Designing a minibinder against holo-[acyl-carrier-protein] synthase

A phenylalanine on a helix, with a tyrosine nearby and acidic residues around it, marked the site studied here. The target was holo-[acyl-carrier-protein] synthase from Eggerthellaceae, and the binder was a 72-residue miniprotein. Every structure and every effect on binding came from computational prediction, and none was measured.

Target sequence: MIKGIGVDLASISETKDAIDGDPVFERYAFTQRERSYARSRGKAEEHFAVMLALKEAVTKALAPAAGKDVFDTKDIEVLHTAAGAPFVADTPSFSAFLAAHGIESVHVSATHEGEYACGIAVAEGPADNL

Starting binder: MDIEILEIKLAWKMPSGIQYFIARVRDPDDPDDAGGLREILGEDVAPLVRVPAGSTREEIEAAVRAYVAARQ

A model of the two together, with the target as the first chain:
């Protein structure tokens, strides 16, 4: 059963400006694994923008079940498969949060074009047990 | 832990209106950071908090305190 859906945008140029303007932003918004991935590729700002859009999309997808109990930005860690597809890391804290709110999995997809990155997230869980 | 908030700076604003603030904090009872605030928060001791558009200074400070509390 779908428990929530989220979509969000992040400006690539504004993401670049934020990261270039204060290195603390990058360190606190992204995990070391996220930073390593984005910086190991060309156009790091596009990857960081995609990650921010996905983190916000996941936050929105979880909101119907979790209300105001929302994770910190870097607690939604965006990793990639060998094929380059994004997914949210299955960390103990994230898994526990999902379980506490009746959510079994979160699915994500992203793209970027021109100025914007776009992320979508779908939260799934069991049907309500009446 | 009681913390002192020394500075709050807007780092970024998303098109949706969500705002990211970097706060600079310290433990006033541990001037040498011997209690490990850097270990909890990272080397810069600078929580990043996200808040809705229109959040007040008081609401942003509450988010900073909640950020630190969750990591103790």
């Amino acid at each position: 059963m779908i428990k929530g859906i989220g979509v969000d945008l992040a400006s690539i140029s504004e993401t670049k400006d934020a990261i270039d303007g204060d290195p603390v932003f990058e360190r606190y918004a992204f995990t070391q694994r996220e930073r390593s991935y984005a910086r190991s590729r060309g156009k790091a700002e596009e990857h960081f923008a995609v990650m921010l859009a996905l983190k916000e999309a996941v936050t929105k997808a979880l909101a119907p079940a979790a209300g105001k109990d929302v994770f910190d930005t870097k607690d939604i860690e965006v990793l990639h498969t060998a094929a380059g597809a994004p997914f949210v890391a299955d960390t103990p804290s994230f898994s526990a949060f999902l379980a506490a709110h009746g959510i079994e999995s979160v699915h994500v997809s992203a793209t970027h074009e021109g100025e914007y990155a776009c992320g979508i997230a779908v939260a799934e869980g069991p049907a309500d047990n009446l | 832990m009681d913390i002192e908030i020394l500075e709050i700076k807007l780092a970024w604003k998303m098109p949706s209106g969500i705002q990211y603030f970097i706060a600079r904090v310290r433990d006033p009872d541990d001037p040498d950071d011997a209690g490990g605030l850097r270990e909890i928060l990272g080397e810069d001791v600078a929580p990043l908090v996200r808040v809705p558009a229109g959040s007040t200074r008081e609401e942003i400070e509450a988010a900073v305190r909640a950020y630190v509390a969750a990591r103790q």

Each candidate was made by mutating the incumbent, the best design up to that point. The first incumbent, the starting binder, could not be placed on the target with confidence.

1. The first candidate carried Ser16→Gly in a binder loop, where the serine had no known target partner. It scored below the incumbent and was dropped. Glycine removed a hydroxyl and may have loosened the loop, but the binding mode remained uncertain, so contacts could not explain the result.

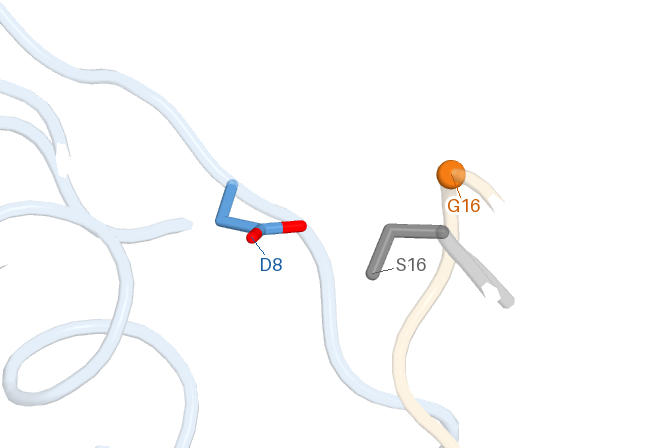
Ser16→Gly is shown near target Asp8, with the old side chain in gray, the new residue in orange and the target in blue. Only one of the repeated predictions is pictured each time, with dashes for its possible hydrogen bonds; a bond that most other predictions lack is treated as absent in the text.

2. Lys13→Tyr exchanged a charge for an aromatic ring in the binder's first strand, again with no contacts to go on. Predicted binding was weaker. The candidate found no reliable position on the target, and the lysine stayed.

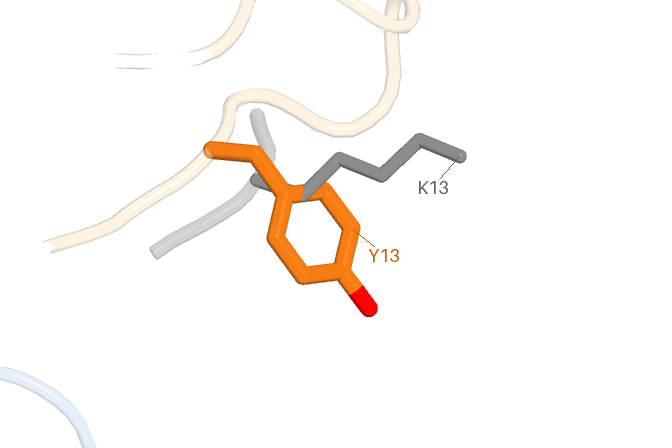
Lys13→Tyr is shown with no target residue close enough to draw.

3. Asp44→His removed a negative charge from a binder loop whose partners were undefined. The mutation was predicted to be deleterious and was discarded. The complex was still too uncertain to suggest why.

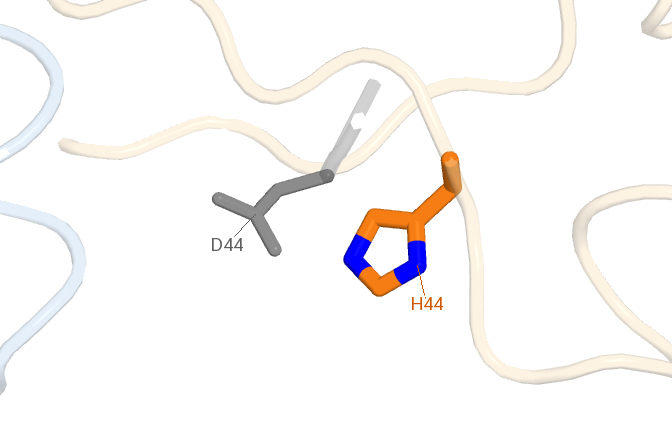
Asp44→His is shown with the old binder laid onto the new pose and no target residue within drawing range.

4. Ser16→Tyr in the binder loop was paired with Arg50→Gln in the third strand, and neither old residue had assignable contacts. The pair scored below the starting binder, which remained the incumbent. No dependable binding mode appeared, and the effects of the two mutations could not be separated.

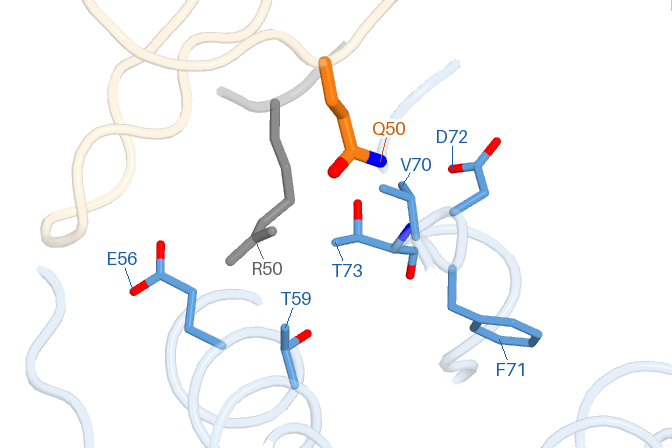
Arg50→Gln is shown with target Glu56, Thr59 and the stretch from Val70 to Thr73.

5. Pro15→Phe replaced a binder loop proline that had no established partner. This candidate was predicted to bind more tightly and became the incumbent. A defined complex emerged, in which Phe15 made a backbone-to-backbone hydrogen bond with target Leu9 and rested against target Leu9 and Tyr116. Proline lacks an amide hydrogen and restricts the backbone, so replacing it may have allowed the chains to pair, while the ring added nonpolar surface.

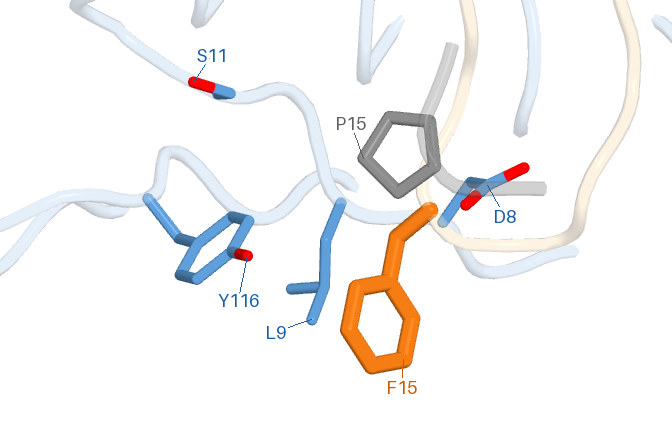
Pro15→Phe is shown with target Asp8, Leu9, Ser11 and Tyr116.

6. Met14→Lys changed a first-strand residue that lay against target Asp8, Ala10 and Glu56. Predicted binding was far weaker, and the methionine was kept. With lysine, the binder could no longer be placed reliably. The nearby acids might have seemed to invite a positive charge, but the position probably needed a nonpolar chain, since burying a charge strips away its water at considerable cost.

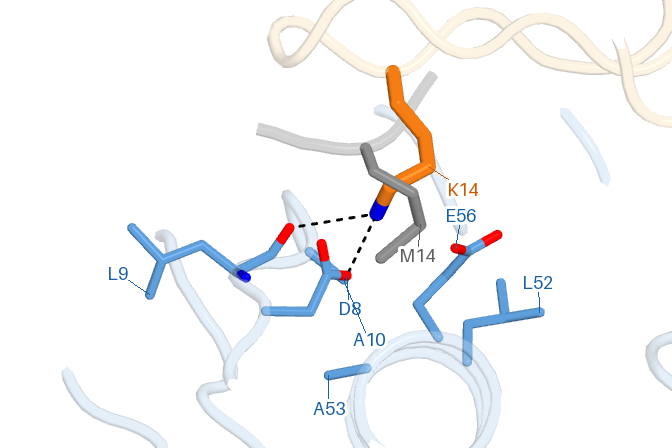
Met14→Lys is shown among target residues including Asp8, Ala10, Leu52 and Glu56.

7. Glu4→Lys and Trp12→Met came together in the first strand. Binder Glu4 had no persistent target contact, whereas Trp12 leaned on target Phe25 and Leu52. The pair was predicted to boost binding, and both were carried forward. Lys4 found no steady partner, but Met12 kept the tryptophan's contacts and added target Glu14, Thr15 and Ala18. Binder Met14 also reached target Leu52, and binder Tyr20 met target Phe25 and Glu56, although binder Arg50 left target Thr59. A slimmer, flexible side chain plausibly let the sheet settle closer, but neither mutation was tested alone.

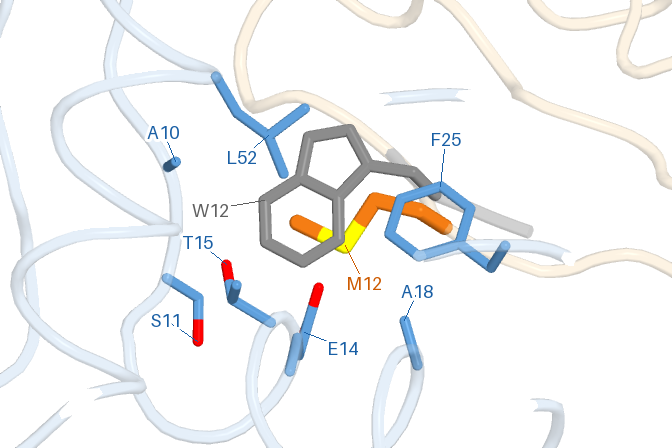
Trp12→Met is shown among target residues including Glu14, Thr15, Ala18, Phe25 and Leu52.

8. Pro31→Asp altered a binder loop residue that made no lasting contact with the target. The mutation was predicted to be neutral, and the incumbent stood. The aspartate formed no steady contact either, consistent with a position outside the interface.

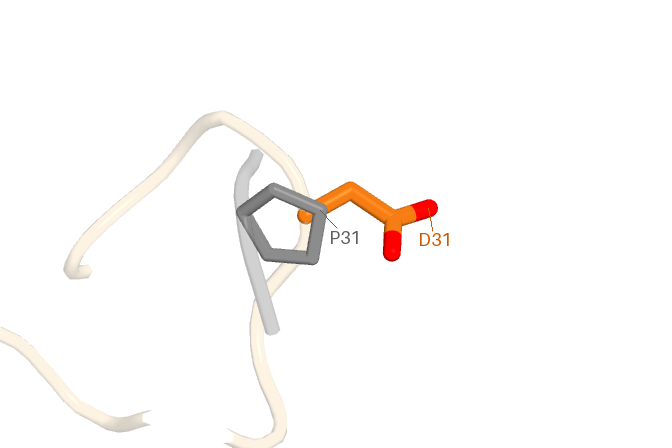
Pro31→Asp is shown with no target residue near enough to include.

9. Pro47→Ala replaced a third-strand proline that only grazed target Tyr28. The candidate scored far above the incumbent and took its place. Alanine touched that tyrosine just as lightly, so direct contacts did not explain the gain. Proline fits poorly in most strands, and removing it may have steadied the segment carrying binder Ala46 and Leu48.

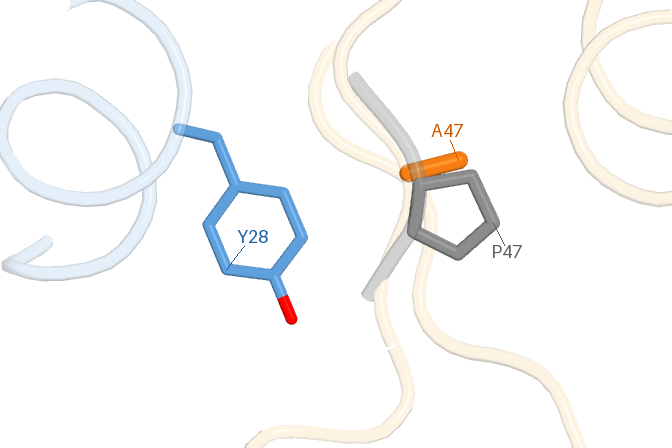
Pro47→Ala is shown beside target Tyr28.

10. Ile18→Leu in the second strand was combined with Arg71→Trp in the second helix. The isoleucine had brushed target Glu56, and the arginine had formed a salt bridge with target Asp72. Together the mutations were predicted to diminish binding, and neither was kept. Leu18 pressed against target Glu56, while Trp71 had no stable partner. Binder Arg50 gained packing on Glu56 and a hydrogen bond to the backbone of target Phe71, and binder Phe15 regained a lapsed contact with target Tyr116, but binder Tyr20 lost its packing on Glu56. The broken salt bridge was a plausible cause, though it was not isolated.

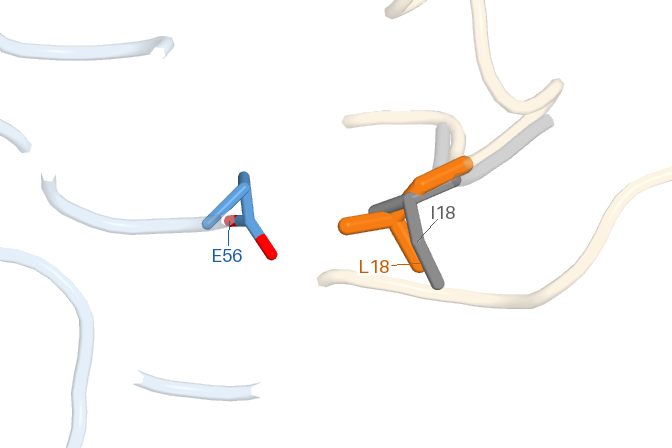
Ile18→Leu is shown beside target Glu56.

11. Tyr67→Gly removed a second-helix side chain that made only glancing contact with target Tyr28 and Asp72. It was predicted to be strongly deleterious and was rejected. Gly67 had no steady target contact. Binder Ala46 gained a backbone hydrogen bond to target Tyr28 as binder Leu41 lost its own, and packing disappeared between binder Tyr20 and target Glu56 and between binder Asp44 and target Val24. These scattered changes suggested that glycine, a poor helix former, had unsettled the fold behind the interface.

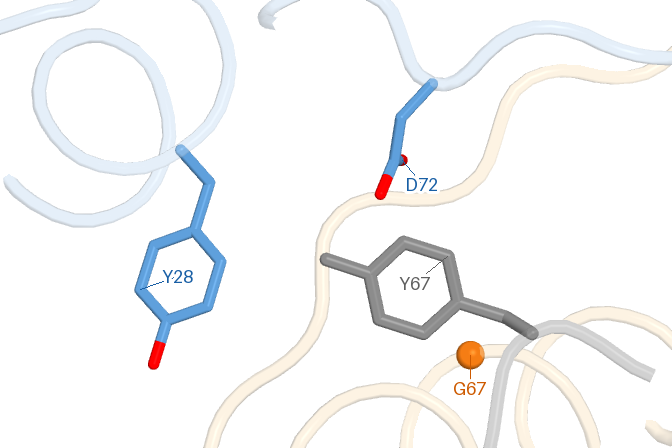
Tyr67→Gly is shown with target Tyr28 and Asp72.

12. Ala46→Pro and Leu48→Val both fell in the third strand. The alanine had touched target Val24 and Tyr28, and the leucine target Phe25, Tyr28 and Ala29. The candidate was predicted to bind far more weakly and was set aside. Pro46 kept the alanine's partners, while Val48 traded Ala29 for Val24. Binder Leu41 lost its hydrogen bond to target Tyr28, and binder Asp44 lost both target Val24 and its salt bridge with target Arg27. Proline may have distorted the strand, valine may have been too short, or both.

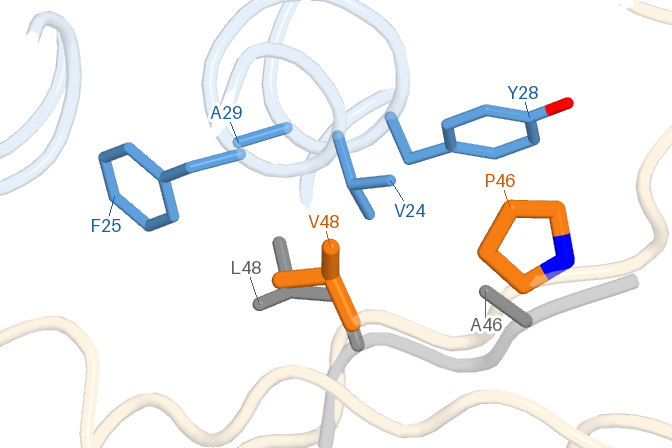
Leu48→Val and Ala46→Pro are shown with target Val24, Phe25, Tyr28 and Ala29.

13. Ala46→Tyr put a large ring where a methyl group had met target Val24 and Tyr28. It scored below the incumbent, so alanine remained. Tyr46 retained both partners, and it and binder Val45 gained backbone hydrogen bonds to Tyr28, while binder Phe15 reached target Tyr116. However, binder Arg24 lost its salt bridge with target Asp22, and binder Asp44 came away from target Val24 and Tyr28. The added bulk probably displaced interactions worth more than those it created.

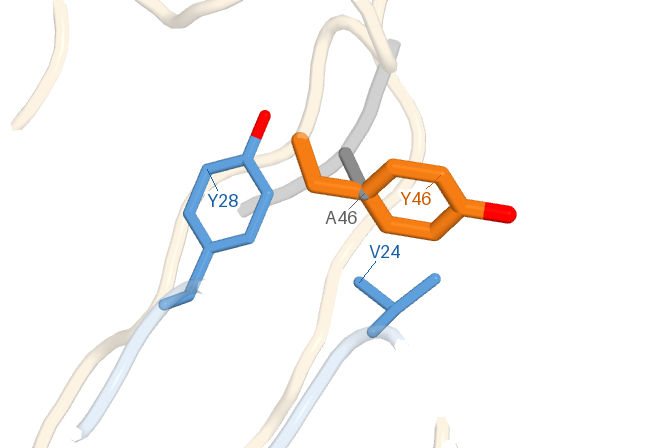
Ala46→Tyr is shown with target Val24 and Tyr28.

14. Arg24→Gln neutralized the second-strand residue that formed the salt bridge with target Asp22. Predicted binding was weaker, and the arginine was retained. Glutamine held no steady contact. Binder Lys9 stopped packing against target Asp22, and binder Ala46 lost target Val24 while gaining a backbone hydrogen bond to target Tyr28. The charge pair therefore seemed to secure this edge of the interface.

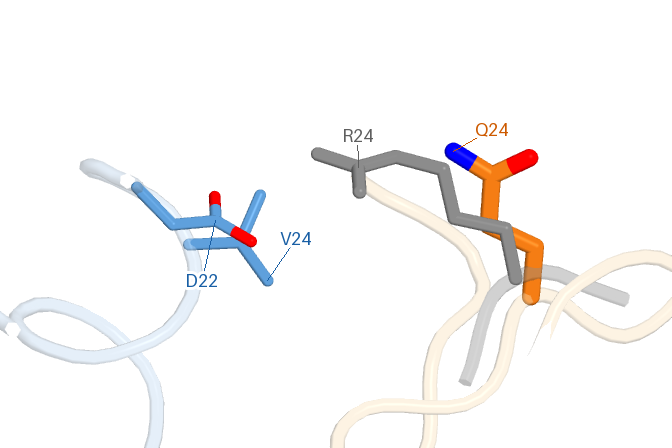
Arg24→Gln is shown with target Asp22 and Val24.

15. Leu48→Phe enlarged the binder side chain nestled against target Phe25, Tyr28 and Ala29. The mutation was predicted to diminish binding and was not adopted. Phe48 kept those partners and extended to target Thr73, while binder Tyr20 shifted from Thr73 to target Leu52. The ring may have crowded that tyrosine, so touching more of the target did not amount to a better fit.

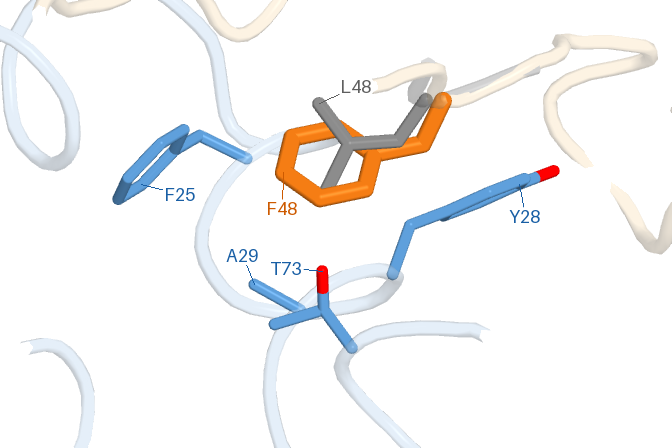
Leu48→Phe is shown with target Phe25, Tyr28, Ala29 and Thr73.

16. Met14→Tyr replaced the binder methionine that by then contacted target Asp8, Ala10, Leu52 and Glu56. The candidate was predicted to bind more weakly, leaving the incumbent in place. Tyr14 still touched Asp8 and Glu56 and hydrogen-bonded to the backbone of Leu52, but no longer packed against Ala10 or Leu52. The backbone hydrogen bonds from binder Phe15 to target Leu9 and from binder Ser16 to target Asp8 vanished, as did the packing of binder Tyr20 on target Glu56. A rigid ring probably pushed the adjoining loop out of position.

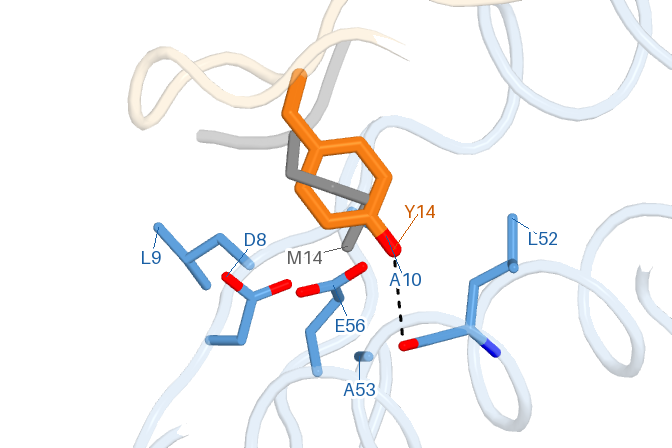
Met14→Tyr is shown with target Asp8, Leu9, Ala10, Leu52, Ala53 and Glu56.

17. Ile22→Phe changed a second-strand residue seated against target Asp22, Val24 and Phe25. It scored far below the incumbent and was discarded. The new ring touched target Val24 and Tyr28, giving up Asp22 and Phe25, and binder Ala46 lost its contact with Val24. Phenylalanine was apparently too large for the space that isoleucine had filled.

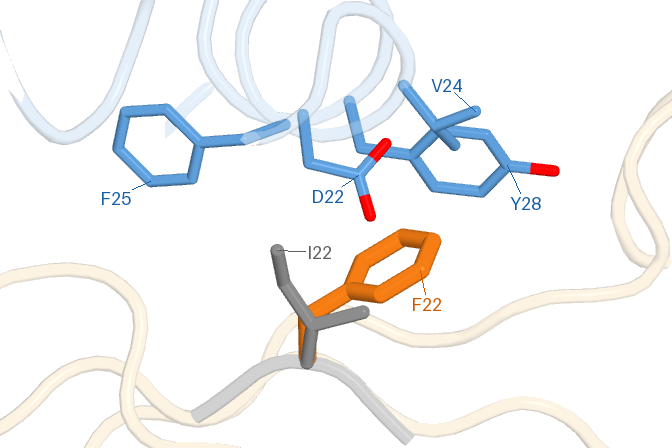
Ile22→Phe is shown with target Asp22, Val24, Phe25 and Tyr28.

18. Leu48→Ser put a small polar residue where leucine had contacted target Phe25, Tyr28 and Ala29. Predicted binding was much weaker, and leucine stayed. Serine reached only Tyr28, probably leaving a nonpolar hollow unfilled. Taken with the phenylalanine and, less cleanly, the valine variant, this suggested that the position needed a hydrophobic side chain of about leucine's size.

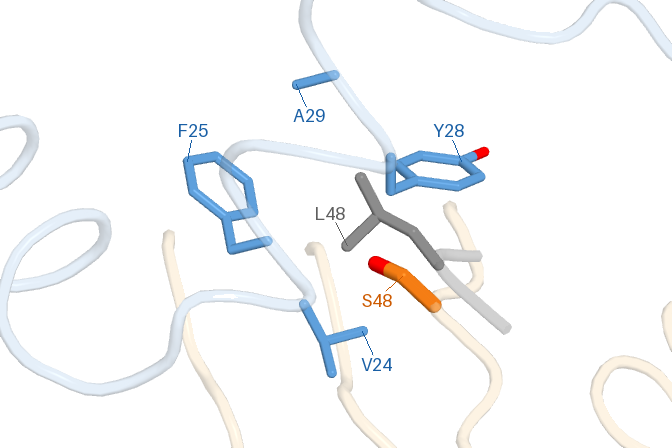
Leu48→Ser is shown with target Val24, Phe25, Tyr28 and Ala29.

The best design overall was candidate 9, which carried Glu4→Lys, Trp12→Met, Pro15→Phe and Pro47→Ala. It scored far above the starting binder, and its interface was predicted with confidence.

Final binder: MDIKILEIKLAMKMFSGIQYFIARVRDPDDPDDAGGLREILGEDVAALVRVPAGSTREEIEAAVRAYVAARQ

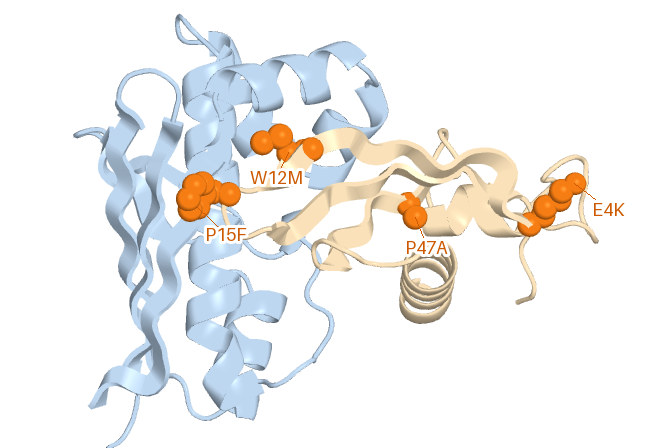
The whole final complex is shown with the target in pale blue, the binder in pale orange and the side chains that differ from the start as orange spheres.

For this target, the predictions favored a binder sheet that covered target Phe25, Tyr28 and Leu52 with closely fitted, mostly nonpolar side chains. On the binder, that meant flexible methionines at 12 and 14, isoleucine at 22, a small alanine at 46 and leucine at 48, alongside Tyr20. They also favored phenylalanine at binder position 15, its backbone paired with target Leu9.

Around that core, the favored design matched charges. Binder Lys9 and Arg24 paired with target Asp22, binder Arg50 with target Glu56, binder Arg71 with target Asp72, and binder Asp44 with target Arg27, although only Arg24 was tested alone in a defined complex. The predictions disfavored aromatic rings at binder positions 14, 22, 46 and 48, lysine at 14 and serine at 48. They also argued against proline at 15 or 47 and glycine at 67, probably because the interface depended on the backbone and fold that supported it.